# Editing a nanobody against a PqqD family protein

A phenylalanine on one helix of the target, a PqqD family protein from Sphingomonadales, lies amid a hydrophobic patch bordered by acidic side chains and a strand with exposed backbone.

Target sequence: MTIRKSTDWLCARAGDEVMMMNAAQGSYIGLNAVGARIWDLLDNEPDADAICARLLAEFEVEEADCRAEVDAFLAELEAHKAITHEAAQDG

Starting nanobody: QLQLVESGGGLVQAGGSMRLSCAASRNNLGWELGWHRQAPGKQRELVAKIYKDREDYADSVKGRFTISRDNTKNTVYLQMNSLKVEDTAVYYCAATLIFFSNPYWGQGTQVTVSS

Predicted complex (target, then binder):
Amino acid sequence: MTIRKSTDWLCARAGDEVMMMNAAQGSYIGLNAVGARIWDLLDNEPDADAICARLLAEFEVEEADCRAEVDAFLAELEAHKAITHEAAQDG
Amino acid sequence: QLQLVESGGGLVQAGGSMRLSCAASRNNLGWELGWHRQAPGKQRELVAKIYKDREDYADSVKGRFTISRDNTKNTVYLQMNSLKVEDTAVYYCAATLIFFSNPYWGQGTQVTVSS
């Protein structure tokens, strides 16, 4: 499964953080520094294992918690329709 | 959207006890759940928060209030004991997901402590 960012969200940076707005939904999302980094990593369409490996290298995220926390974050982005899952490109 | 629904507020005499509940519309293990309160003319302040097995409390409520969660019911509780008139406020349930910077808020429940 490949994760893709939705184009329905307008994004602006505030320092290390990202603020996102979906005018059609009337919704707003704020991402802290780690969340903003994950958001940027999605430009290369990584999976959760790849994302976790990058976070462990770059931040003080606990290895035992990393995958579950990334999964929870991505699930919430999907609930906001900020990302979608696509089948693998070979399929 | 995540919905948070508070219940259990009302009128209570000083020295009494009250239990607030907050039901969340989705299950997510990455939620930090908490309670804030806002008294008339004051800023909203953190009362208690819980993430996994870690609990934090405001100094003004330590030893009197206990936060807990039931992940099977997606519910967070605030047990308030030895209530004081100063605890009078609107109490808000809050949920912040890991890596997000903004919380979701409930609508609030009034707690009034009378002398």

Numbering runs sequentially along each chain, with no antibody scheme, making that phenylalanine Phe73. The binder's CDR3 loop covers the patch and strand, while CDR1 and CDR2 reach the acidic residues. All structures and binding changes here are computed predictions, not measurements. Each variant is built from and compared with the reference, the best design so far.

## 1. W31Y and F99L

The binder's Trp31 grazes target Glu76. Its Phe99 fills a pocket lined by target Val34, Ile38, Leu55, Glu69, Val70 and Phe73, and hydrogen-bonds backbone to backbone with Asn32. Does W31Y with F99L improve predicted binding?

No, it is a large regression, with no reliably modelled complex. Leucine may fit the pocket poorly, but either edit could be responsible.

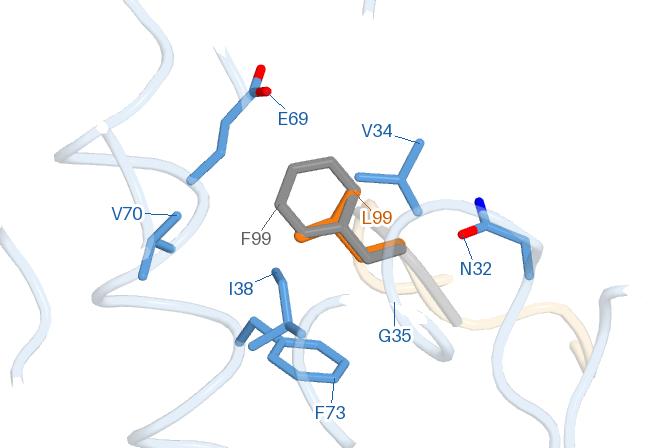
F99L is shown with the old side chain gray, the new one orange, and target residues including Val34, Ile38 and Phe73 blue. The close-ups each come from a single predicted structure, whose polar contacts are dashed; the description keeps to bonds found in a majority of the models.

## 2. F99V and Y104T

F99V shrinks the same pocket residue, while Y104T replaces a binder tyrosine that hydrogen-bonds to target Glu76 and His80. Is this variant predicted to be the better binder?

No, it is predicted to be far worse. Its placement is uncertain, and the two edits' effects cannot be separated here.

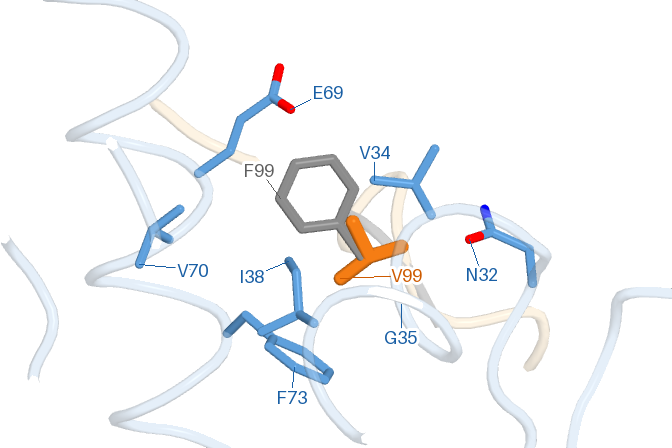
F99V appears among target Val34, Ile38, Val70 and Phe73.

## 3. I98K and S101T

Binder Ile98 rests against target Glu69. Binder Ser101 hydrogen-bonds to the target backbone at Gly30 and Leu31 and touches Asn32. Where does predicted binding stand after I98K and S101T?

About level with the reference, which stays. Lys98 still leans on target Glu69, and Thr101 keeps the bonds to Gly30. Binder Asn102 gains a hydrogen bond to target Tyr28's backbone, while binder Lys52 loses its salt bridge to Glu69, so gains and losses may cancel.

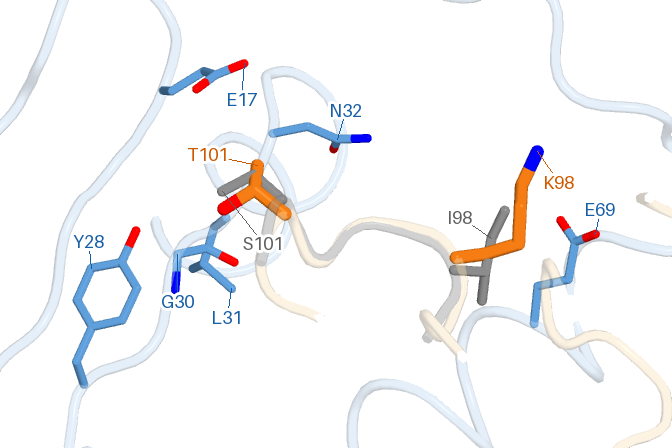
S101T and I98K are drawn with target Gly30, Leu31, Asn32 and Glu69.

## 4. R26N and F99N

Binder Arg26 forms a salt bridge with target Glu76, and Phe99 occupies the pocket. After R26N and F99N, how well does the nanobody bind?

About as well as before, by the prediction, so the reference stands. Asn26 makes no lasting contact, while Asn99 keeps the backbone bond to target Asn32 and touches Val34 and Phe73. The contacts do not explain why losing so much is tolerated.

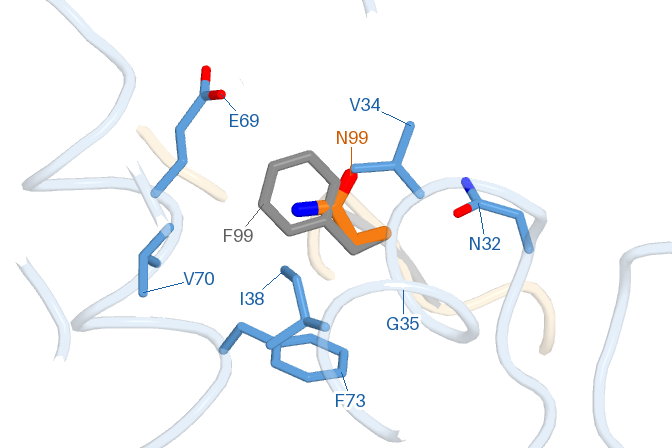
F99N is shown beside target Asn32, Val34 and Phe73.

## 5. F99R and N102T

Consider F99R, which puts a charge at the pocket position, and N102T, which replaces a binder asparagine touching target Tyr28 and Ile29 and bonding to Gly30's backbone. Do they raise, lower or preserve predicted binding?

They lower it sharply. No dependable complex emerges, leaving no contacts to show which edit matters.

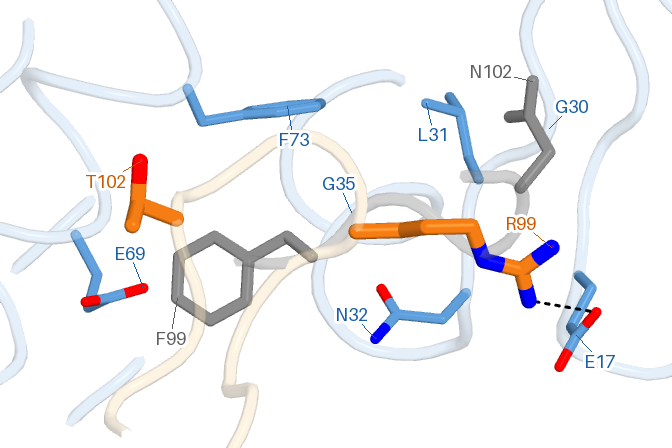
F99R and N102T appear with target Gly30, Asn32, Glu69 and Phe73.

## 6. F99R

Now F99R alone replaces the ring in the pocket. Does it improve predicted binding?

No, it is a severe regression, again without a credible bound arrangement. Arginine is enough to cause the loss, probably because a long, charged side chain is costly to bury among hydrophobic residues.

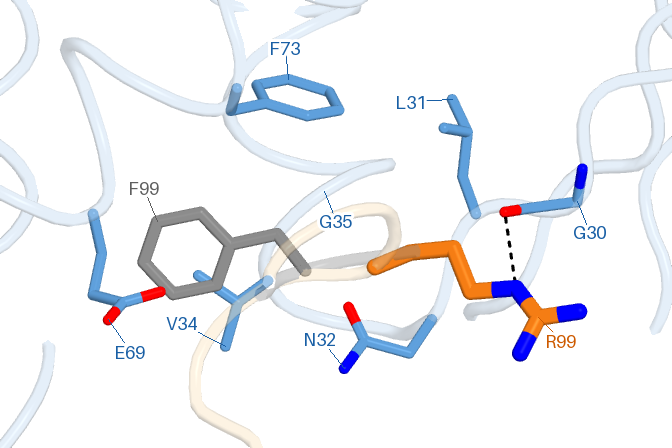
F99R is drawn near target Asn32, Val34, Glu69 and Phe73.

## 7. F99V

F99V alone offers a smaller hydrophobic side chain where the ring reaches target Ile38, Leu55 and Val70. Is this predicted to be the better binder?

No, it is predicted to be far worse, and cannot be placed reliably. Since the asparagine variant holds level, lost bulk seems an incomplete explanation. Valine's branching next to the backbone may distort the loop.

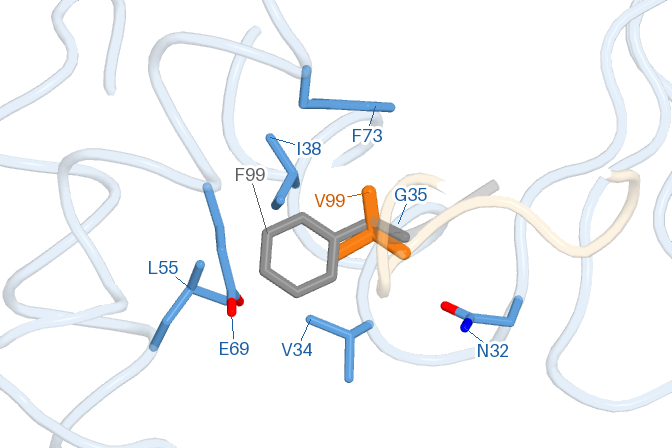
F99V is shown with target Val34, Ile38, Leu55 and Phe73.

## 8. W31I and F99I

W31I and F99I replace the binder's rings beside target Glu76 and inside the pocket. Where does this variant stand in predicted binding?

Far behind the reference, with no trustworthy docking. Isoleucine branches as valine does and may share its difficulty, although W31I could contribute.

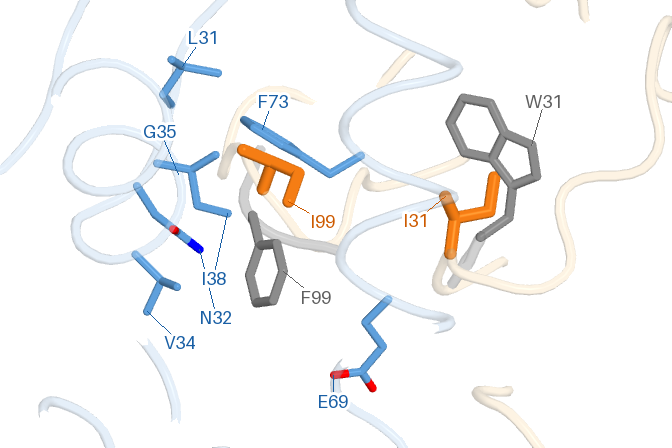
The F99I and W31I variant is laid onto the earlier design's pose, near target Val34, Ile38 and Phe73.

## 9. F100M

Binder Phe100 lies against target Ile29, Leu31, Phe73, Glu76 and Leu77, between strand and helix. After F100M, how well does the nanobody bind?

Better than before, by the prediction, and this variant becomes the reference. Met100 keeps those neighbours except Leu31. Binder Asn102 gains a hydrogen bond to target Tyr28's backbone, and binder Lys52 settles against target Asp65. Flexible, unbranched methionine may let the surrounding loops seat more comfortably.

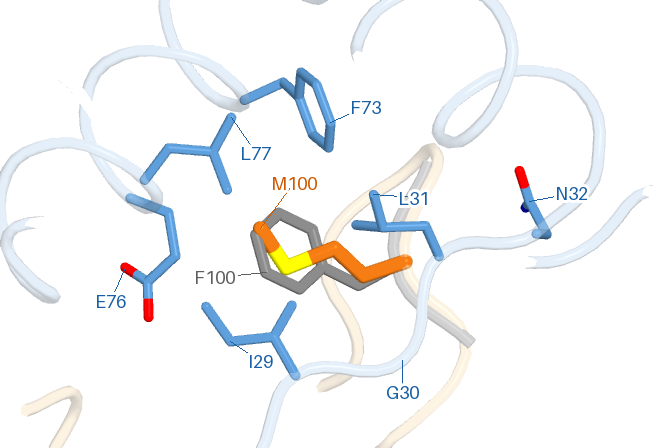
F100M appears among target Ile29, Leu31, Phe73, Glu76 and Leu77.

## 10. F99G

Consider F99G, which removes the side chain from the pocket altogether. Does it raise, lower or preserve predicted binding?

It lowers it. Gly99 retains the backbone bond to target Asn32, but the pocket contacts vanish and binder Asn102 lets go of target Tyr28 and Ile29. The complex still forms in the model, suggesting that an empty pocket is less disruptive than an ill-fitting occupant.

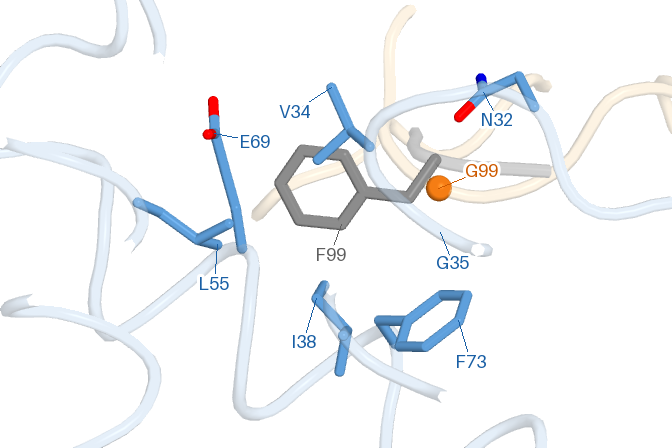
F99G is drawn with target Asn32, Val34, Ile38 and Phe73.

## 11. Y104W

Binder Tyr104 hydrogen-bonds to target Glu76 and His80 and also rests on Glu76. Does Y104W improve predicted binding?

No, it is neither better nor worse, and tyrosine stays. Trp104 gives up the hydrogen bonds and lies against target His80, while binder Arg54 gains a salt bridge to target Glu62. The new contacts may offset the old.

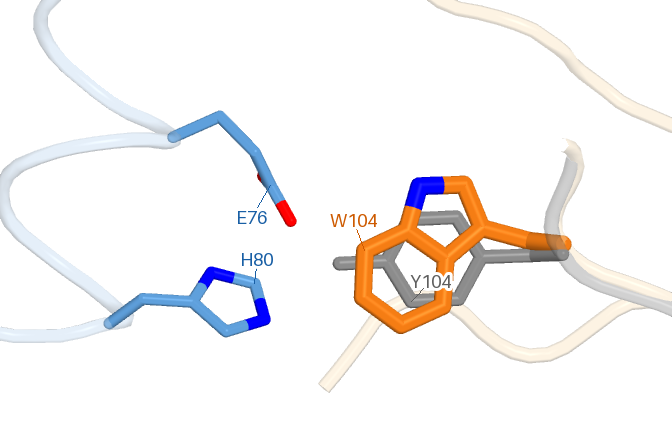
Y104W is shown beside target Glu76 and His80.

## 12. M100I and N102T

Binder Met100 touches target Ile29, Phe73, Glu76 and Leu77, while binder Asn102 holds the strand from Tyr28 to Gly30. Is the variant with M100I and N102T predicted to be the better binder?

No, it is predicted to be worse. Ile100 misses target Leu77, and Thr102 contacts only Gly30. Either change might loosen the loop's hold.

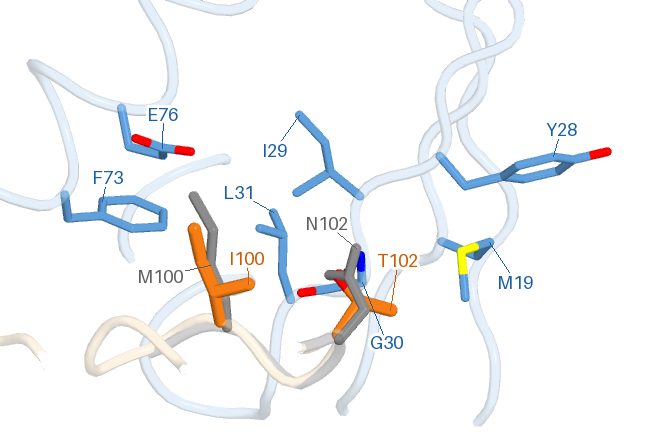
M100I and N102T appear with target Tyr28, Ile29, Gly30 and Phe73.

## 13. F99R

F99R again replaces the pocket's phenylalanine, now with Met100 beside it in the binder. Where does predicted binding stand?

Far behind the reference. The nanobody docks differently, with Arg99 touching target Asn32 and forming a salt bridge to Glu17. That pairing apparently cannot repay the loss of the original fit.

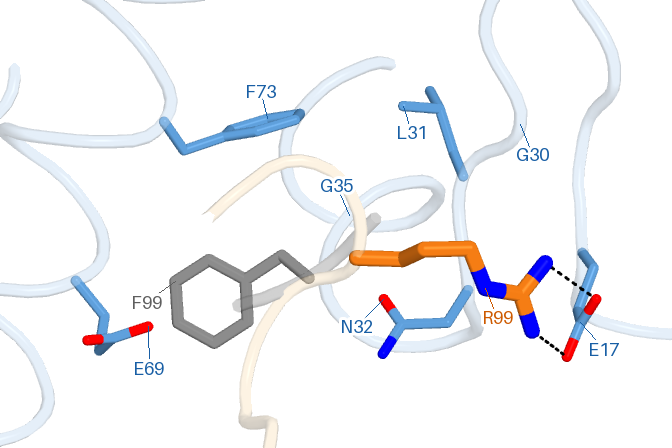
F99R is drawn with target Glu17, Asn32 and Phe73.

## 14. M100I

M100I alone replaces the methionine spanning from target Ile29 to Leu77. How well does the nanobody bind afterward?

Less well than before, the prediction says. Ile100 again misses target Leu77, binder Phe99 loses target Leu55, and binder Lys52 no longer presses against Asp65. Branching near the backbone may shift the loop and its neighbours.

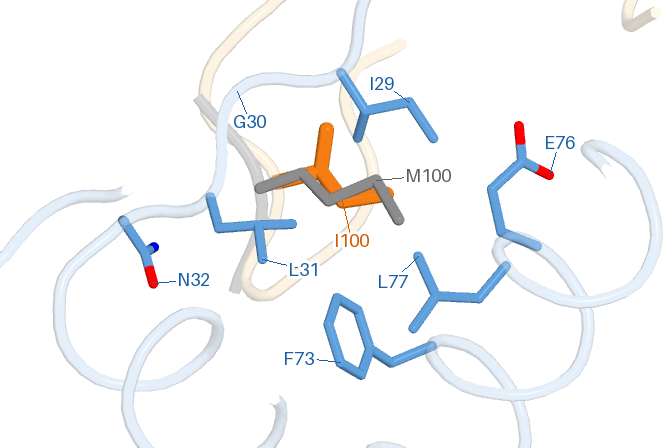
M100I is shown among target Ile29, Phe73, Glu76 and Leu77.

## 15. K52H and M100L

Consider K52H, replacing a binder lysine salt-bridged to target Glu62, Asp65 and Glu69, together with M100L, replacing the methionine between strand and helix. Do they raise, lower or preserve predicted binding?

They roughly preserve it, and the reference stays. His52 has no stable partner and Leu100 touches only target Phe73. New contacts from binder Arg26 to target Ala79, and binder Asn28 to target Ala72 and Glu76, may compensate. Missing Leu77 is therefore unlikely to explain isoleucine's result by itself.

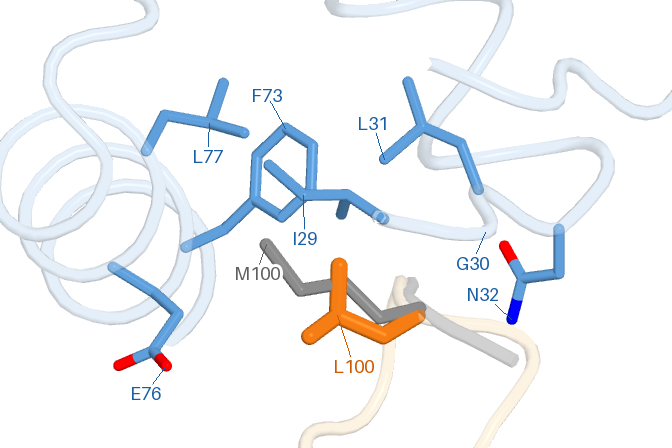
M100L appears with target Ile29, Phe73 and Leu77.

## 16. Y51W and Y104P

Binder Tyr51 hydrogen-bonds to target Glu69, as Tyr104 does to target Glu76 and His80. Does Y51W with Y104P improve predicted binding?

No, it is a large regression, with no convincing complex. The hydroxyl groups are gone, tryptophan adds bulk and proline constrains the backbone. Any of these could be responsible.

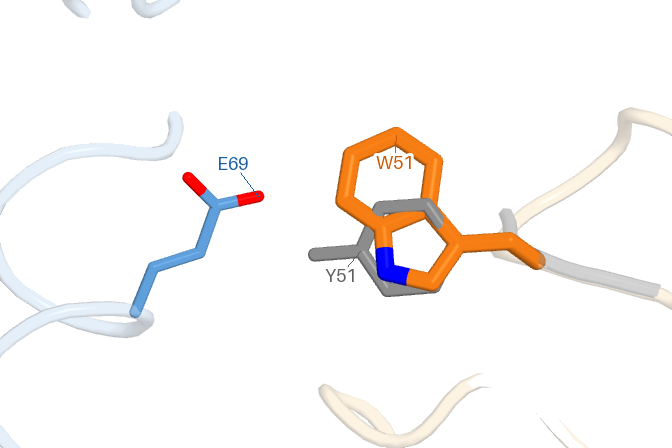
Y51W is laid onto the earlier design's pose beside target Glu69.

## 17. E32V and S101T

Binder Glu32 has no persistent target contact, while Ser101 hydrogen-bonds to target Gly30 through backbone and side chain. Is the variant with E32V and S101T predicted to be the better binder?

Yes, it is predicted to be better and becomes the reference. Thr101 keeps the backbone pairing and nestles against target Gly30 and Asn32, and binder Ile98's backbone gains a bond to Asn32. Val32 remains out of steady contact, though removing a negative charge may help against an acidic site. Neither edit is tested alone, so neither can take the credit.

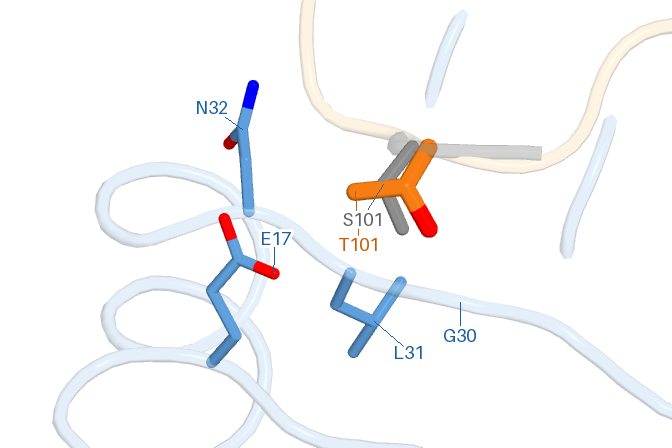
S101T is drawn with target Gly30, Leu31 and Asn32.

## 18. K52R and E55P

Binder Lys52 pairs with target Glu62, Asp65 and Glu69, whereas binder Glu55 has no regular partner on the target. Where does predicted binding stand after K52R and E55P?

Behind the reference. Arg52 bridges only to target Asp65, Pro55 gains no steady contact, and binder Leu29 loses touch with target Asp65 and Glu69. Arginine's shape or proline's rigidity may displace the loops.

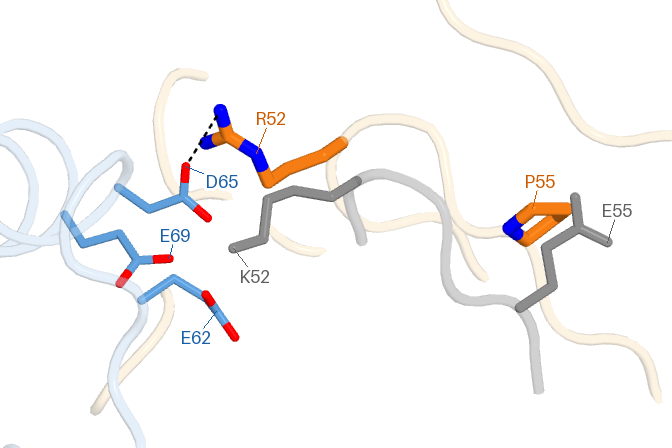
K52R and E55P are shown with target Glu62, Asp65 and Glu69.

## 19. K52Q and T101L

K52Q removes the charge facing that acidic cluster, and T101L enlarges the residue lying on target Gly30 and Asn32. How well does the nanobody bind afterward?

It is expected to bind less well. Gln52 only hydrogen-bonds to target Asp65. Leu101 additionally reaches target Glu17, Met19 and Leu31, but binder Phe99 loses Val70. Lost salt bridges or crowding at the strand may be responsible, although the histidine variant tolerates losing those bridges.

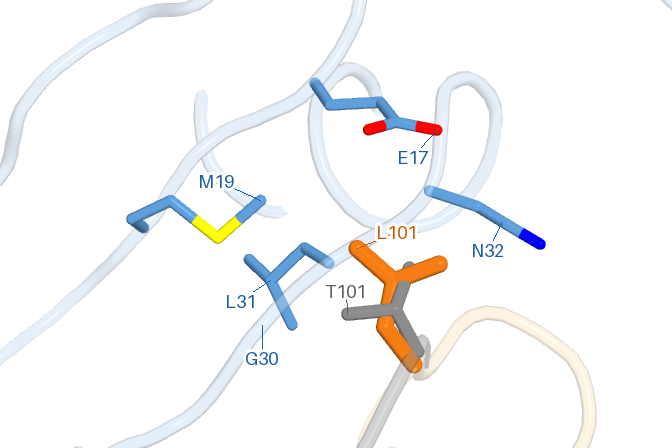
T101L appears among target Glu17, Met19, Gly30 and Asn32.

## What this target wants

The best design carries E32V, F100M and S101T, and is predicted to bind far better than the start.

Final sequence: QLQLVESGGGLVQAGGSMRLSCAASRNNLGWVLGWHRQAPGKQRELVAKIYKDREDYADSVKGRFTISRDNTKNTVYLQMNSLKVEDTAVYYCAATLIFMTNPYWGQGTQVTVSS

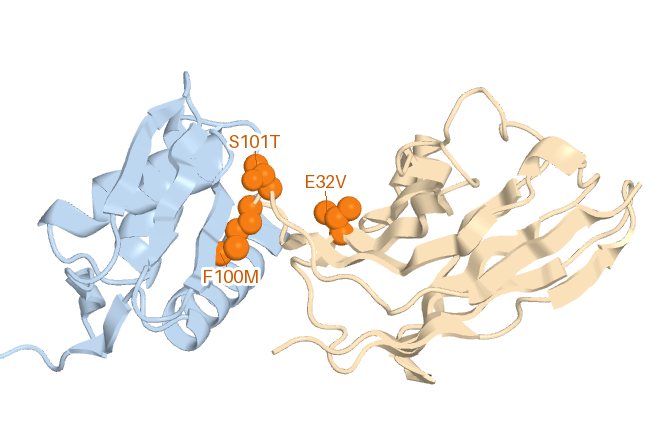
The final complex shows the target pale blue and the binder pale orange, with the side chains from E32V, F100M and S101T as orange spheres.

The predictions favor a CDR3 that covers the hydrophobic patch around target Phe73, with phenylalanine at binder position 99 and flexible methionine at 100. Shape appears to matter beyond hydrophobicity. At 99, avoid valine, arginine and glycine, and be wary of leucine and isoleucine, which fare badly in paired edits. Only asparagine, flat-ended like phenylalanine, holds level there, alongside R26N. At 100, avoid isoleucine.

Along the target strand, the favored design hydrogen-bonds to the backbone of Tyr28, Gly30 and neighbouring Asn32, with a small threonine at binder position 101 and asparagine at 102.

Around the acidic rim, the predictions favor positive charges and hydrogen-bond donors: binder Lys52 facing target Glu62, Asp65 and Glu69, binder Tyr51 facing Glu69, and binder Arg26 and Tyr104 facing Glu76. Some of these contacts can be traded without predicted loss, but none of those trades brings a gain, and both variants that introduce proline fall behind.